Nanobody substitutions against a Deinococcus DinB family protein

The nanobody covers a mostly helical surface of its target, a DinB family protein from an unclassified Deinococcus. Two helical stretches and an adjoining loop present a mixture of charged side chains, glycines and nonpolar residues. All structures and outcomes here are computed predictions, untested by experiment.

Target sequence: MTDTPQHALDGILDILREAVEGGQPGQGTAFLDGTNADGTGNHGLLATLDALSAEQASRDIHGATVAGQARHTAFHLEVVVRWEGGERGPFDWQGSFQPAQVTPEEWDALRTRVRAAYGGLVAFVGT

Starting nanobody: QVQLQESGGGLVQPGGSLRLSCAASGTTIRDSNIGWYRQAPGKERELVASIYPDGYIEYAESVEGRFTISRDNVKNTLYLQMNSLKPEDTAMYYCRDLTTLSWGQGTQVTVSS

Numbering is sequential along each chain and follows no antibody scheme. Residues belong to the binder unless labelled as the target's. Each trial modifies the running best, initially the starting nanobody, and is compared with it.

Trial 1. How does P53F/T99V fare? Result: It ranks far worse. Originally, P53 in CDR2 rests against target T112 and R113, while T99 in CDR3 touches target A116 and forms a backbone hydrogen bond with target G120. The variant has no reliable pose, so crowding by phenylalanine or loss of the threonine hydroxyl are only possibilities.

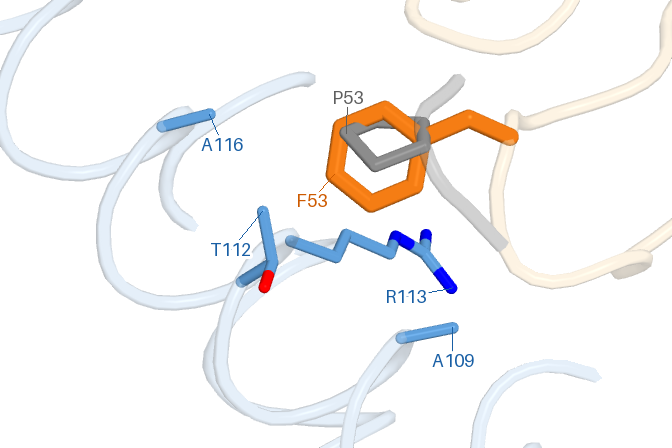
P53F near target T112 and R113, with old side chains gray, new ones orange and target residues blue. Here and below, any dashes link polar atoms that lie close in one sampled model; the text counts only contacts that most of the models share.

Trial 2. What does R96L/T99I do? Result: The pair is far inferior by the score. R96 in CDR3 only grazes target G85 at this stage, and T99 lies against the target helix. Both become nonpolar, and no dependable placement emerges to show which matters.

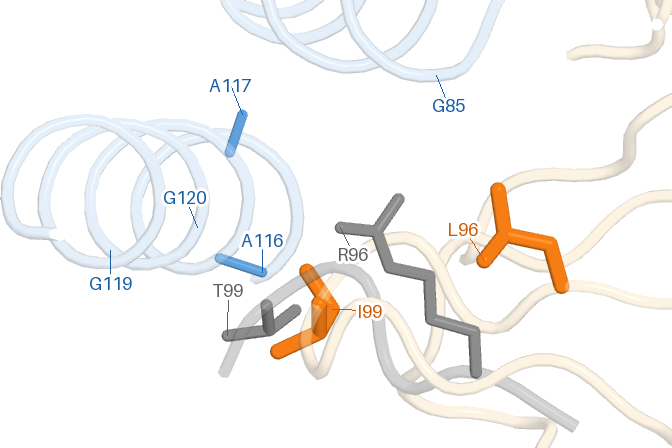
T99I and R96L near target G85, A116 and G120.

Trial 3. Where does D31E/Y52I rank? Result: It ranks far worse. D31 in CDR1 contacts target T112, and Y52 in CDR2 contacts target E78. Lengthening the acid and removing the ring leaves the binding geometry uncertain, with no contacts to explain why.

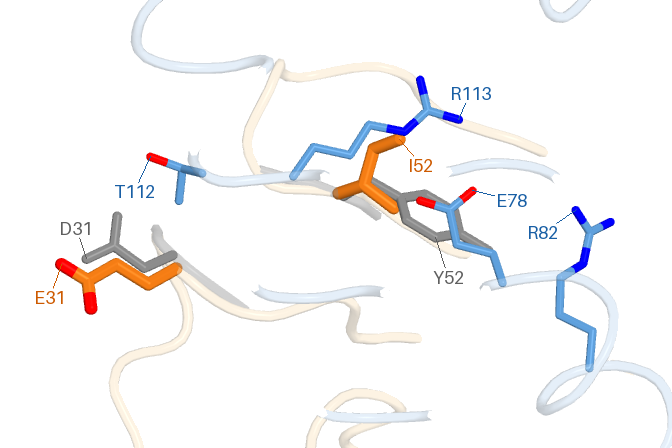
Y52I and D31E near target E78, R82, T112 and R113.

Trial 4. What follows from S32L/P53L? Result: This variant ranks worse. S32 skims target A116, whereas L32 finds no stable partner. L53 keeps target R113 but loses target T112. The binder shifts, gaining contacts through Y52 and a Y37 hydrogen bond while D31 and L47 lose theirs, perhaps to accommodate the added bulk.

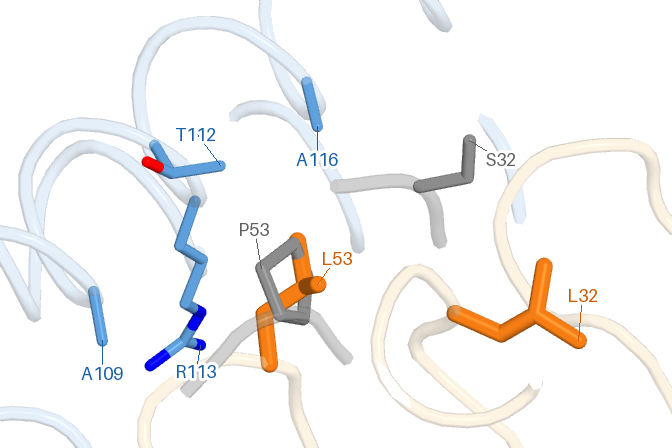
P53L and S32L near target T112, R113 and A116.

Trial 5. How does Y52F/E58D compare? Result: It ranks about the same, and the running best stays. F52 retains target E78 and adds target R113. In CDR2, D58 preserves the salt bridge to target R82 but lies near the like-charged target E87, so gains and costs may cancel.

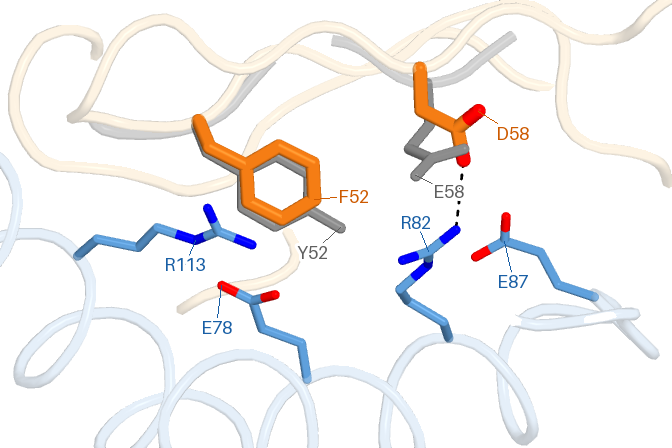
Y52F and E58D near target E78, R82, E87 and R113.

Trial 6. What comes of P53A/T99S/L101N? Result: It is superior by the score and becomes the running best. The smaller A53 and S99 keep their predecessors' contacts. N101 in CDR3 gives up target V81 but stays against target A123 and F124. Elsewhere, hydrogen bonds appear from N33 to target E78, Y37 to target E87, and R96 to the backbone of target V81. Less bulk may let the binder settle closer, though no substitution is isolated.

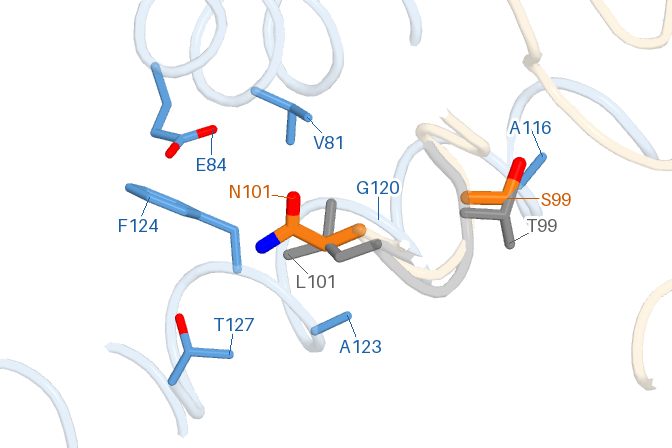
L101N and T99S near target V81, A116, G120, A123 and F124.

Trial 7. How does D54G/E58G fare? Result: It ranks far worse. D54 in CDR2 forms salt bridges with target R71 and R113, and E58 with target R82. Glycine offers neither charge nor reach, which plausibly explains why the model cannot place the variant confidently.

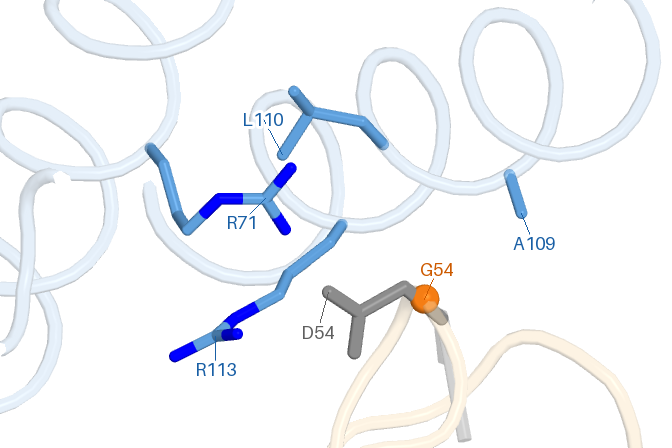
D54G near target R71 and R113, with the variant overlaid on the earlier pose.

Trial 8. What is the effect of D54E/Y56F/S99R? Result: The trio is far inferior by the score, with no trustworthy pose. Y56 in CDR2 only brushes target R113, so the other changes seem likelier causes. Glutamate may misplace the charge at 54, and arginine may not fit where S99 meets target A116 and G120.

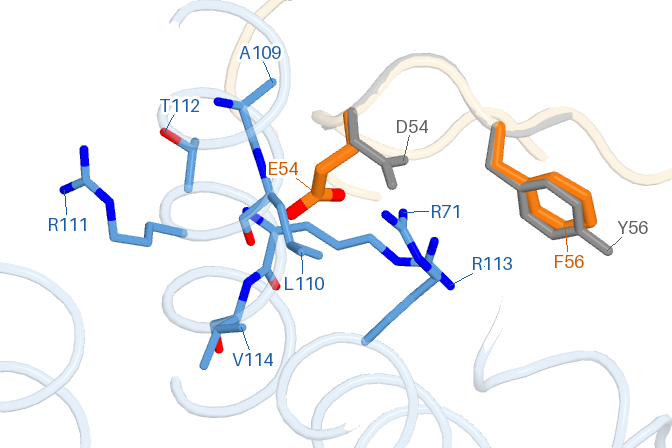
D54E and Y56F near target R71 and R113, with the variant overlaid on the earlier pose.

Trial 9. Where does Y56F/R96N rank? Result: It ranks worse. F56 brushes target R113 just as tyrosine does. In the running best, R96 lies against target V81, hydrogen-bonds to its backbone and forms a salt bridge with target E84. The short, neutral N96 keeps none of this, probably the main cost. Framework contacts from L47 and W103 also disappear.

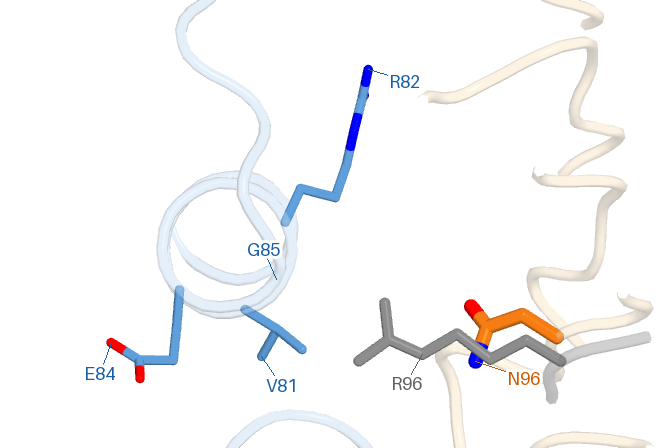
R96N near target V81, R82, E84 and G85.

Trial 10. What does E58Q/R96L/L98G do? Result: This combination ranks far worse. Q58 trades the salt bridge with target R82 for a hydrogen bond. L96 loses arginine's polar bonds, and both it and G98 only graze target V81, which L98 in CDR3 had covered. The losses probably add up.

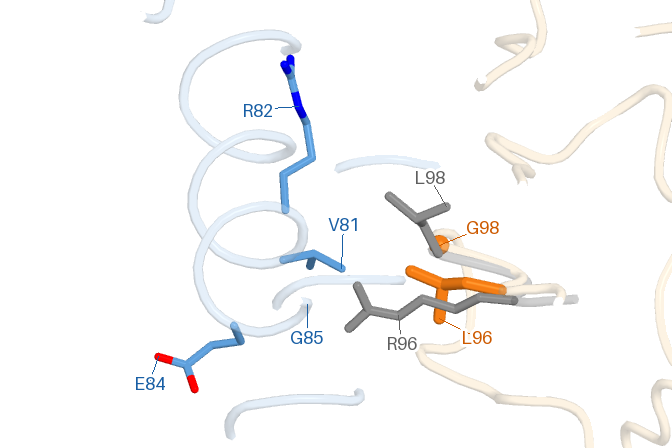
R96L and L98G near target V81, R82, E84 and G85.

Trial 11. How does D31L/A53W compare? Result: It is far inferior by the score. D31 and A53 both lie against target T112, and A53 also meets target R113. Tryptophan may be too large here, but the variant's placement is too uncertain to tell.

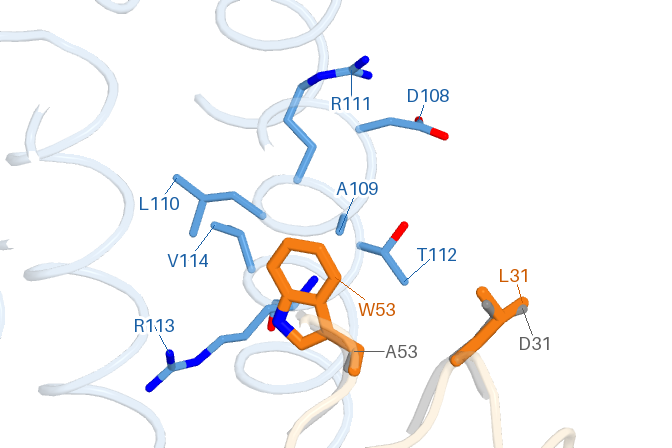
A53W and D31L near target T112 and R113, with the variant overlaid on the earlier pose.

Trial 12. What follows from Y52F/T100N? Result: The pair ranks better and is carried forward as the running best. F52 keeps tyrosine's contacts with target E78 and R113, and N100 in CDR3 skims target G120 and A123 as threonine does. Framework R45 gains a hydrogen bond to the backbone of target E84, but the substituted residues' own contacts do not explain the improvement.

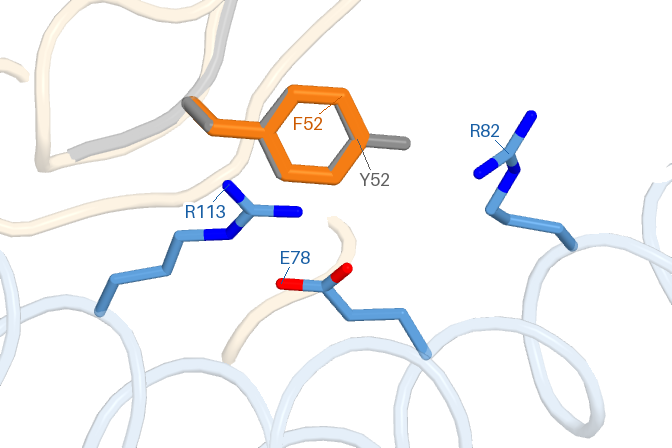
Y52F near target E78, R82 and R113.

Trial 13. How does D31E/R96G/N101S fare? Result: It ranks far worse. E31 still touches target T112, and S101 still touches target A123. G96, however, loses the links to target V81 and E84, and R45 loses contacts with target E84 and G85. Removing arginine is the likeliest cause.

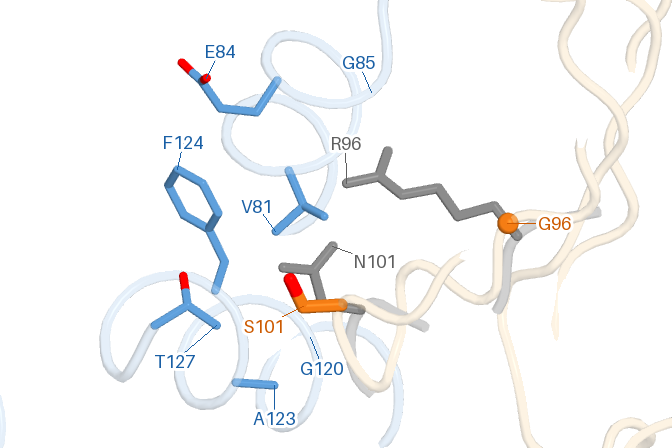
N101S and R96G near target V81, E84, G85 and A123.

Trial 14. What comes of L98I/S99D? Result: By the score it is far inferior, and no convincing pose forms. L98 sits on target V81, and S99 against target A116 and G120. Isoleucine's different branching could disturb the fit, or aspartate could put a charge on an uncharged patch.

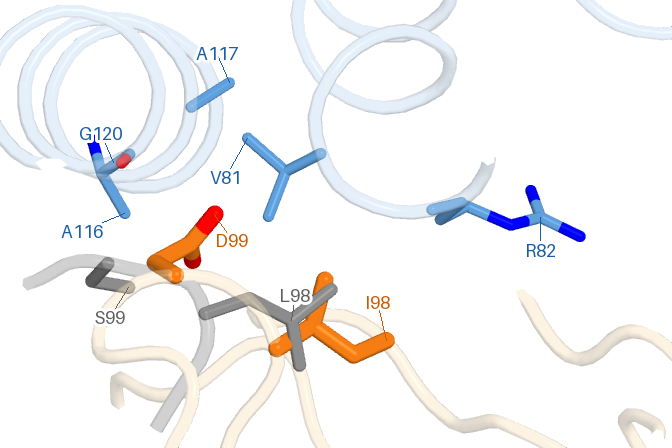
S99D and L98I near target V81, A116 and G120.

Trial 15. Where does N33W/R96H/N101W rank? Result: It ranks worse. W33 in CDR1 replaces a hydrogen bond to target E78 with packing on target E78, V81, R82 and A117. W101 spreads from target A123 to target V81, E84, G85 and F124. Yet H96 has no lasting contact, and D31 and R45 lose contacts too. The wider packing apparently cannot make up for the lost polar bonds.

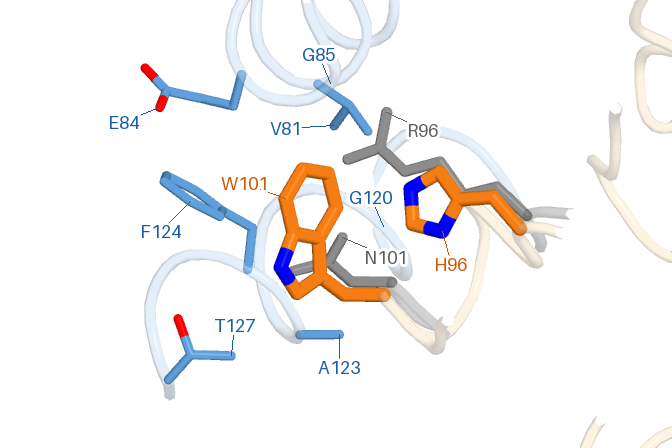
N101W and R96H near target V81, E84, G85, A123 and F124.

Trial 16. What does N33M/A53I do? Result: The variant is far inferior by the score. M33 lies against target E78 and R82 without asparagine's hydrogen bond, while I53 keeps target T112 and R113. R45 loses its bonds to the backbone of target E84 and G85, suggesting that the larger side chains subtly unseat the binder.

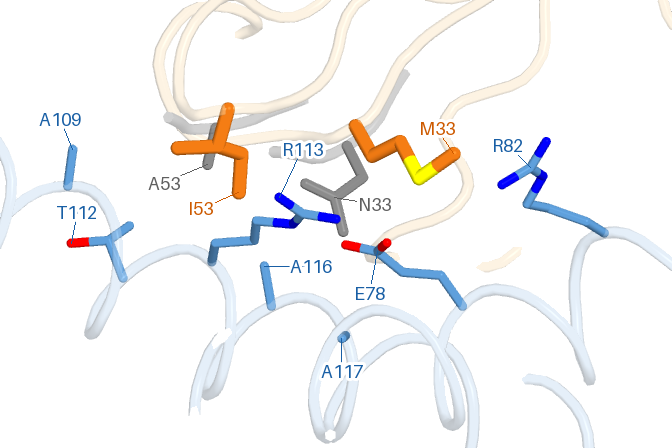
A53I and N33M near target E78, R82, T112 and R113.

Trial 17. How does F52Y/Y56T compare? Result: It ranks about level, leaving the running best unchanged. Y52 keeps the ring's contacts and adds a hydrogen bond to target R82. T56 turns a glancing contact with target R113 into a hydrogen bond. These bonds may merely replace ones to water.

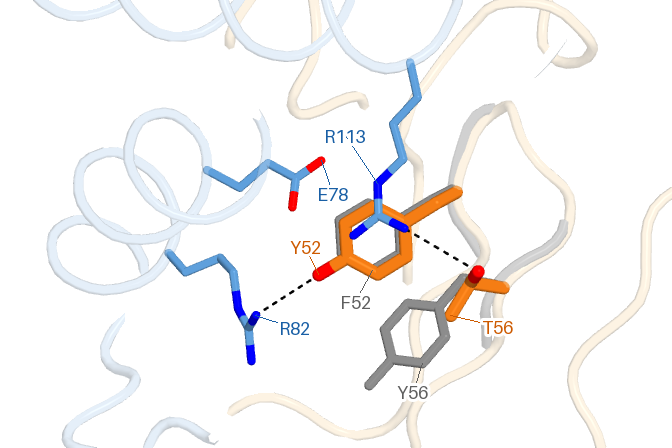
F52Y and Y56T near target E78, R82 and R113.

Trial 18. What is the effect of N33M/A53W? Result: It ranks far worse. N33 bonds to target E78, and A53 fits against target T112 and R113. The variant cannot be placed reliably, whereas M33 with I53 can, which suggests that tryptophan crowds position 53 further.

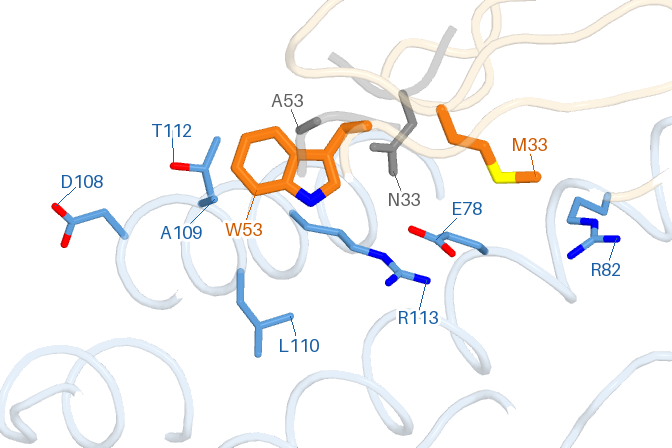
A53W and N33M near target E78, T112 and R113.

The overall best comes from trial 12. It carries Y52F/P53A/T99S/T100N/L101N, ranks far better than the start and has a confidently predicted interface.

Final nanobody: QVQLQESGGGLVQPGGSLRLSCAASGTTIRDSNIGWYRQAPGKERELVASIFADGYIEYAESVEGRFTISRDNVKNTLYLQMNSLKPEDTAMYYCRDLSNNSWGQGTQVTVSS

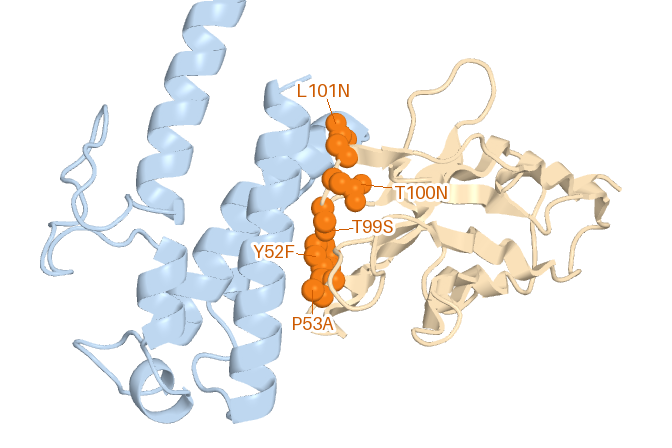
The final complex, with the target pale blue, the binder pale orange and side chains that differ from the start as orange spheres.

The predictions favor complementary charges on this target: aspartate at 54 for target R71 and R113, an acid at 58 for target R82, and arginine at 96 for target E84 and the V81 backbone. They also favor small residues against the helix, alanine at 53 and serine at 99. An aromatic ring at 52 and asparagine at 33 meet target E78, leucine at 98 covers target V81, and asparagine at 101 rests on target A123. Framework Y37, R45, L47 and W103 hold the target's E84 to E87 segment.

The predictions disfavor bulk at 53, large or charged residues at 99, removing the acids at 54 and 58, and replacing R96. Extra contacts alone do not ensure a better rank. Because every trial combines substitutions, each single-position preference remains an inference.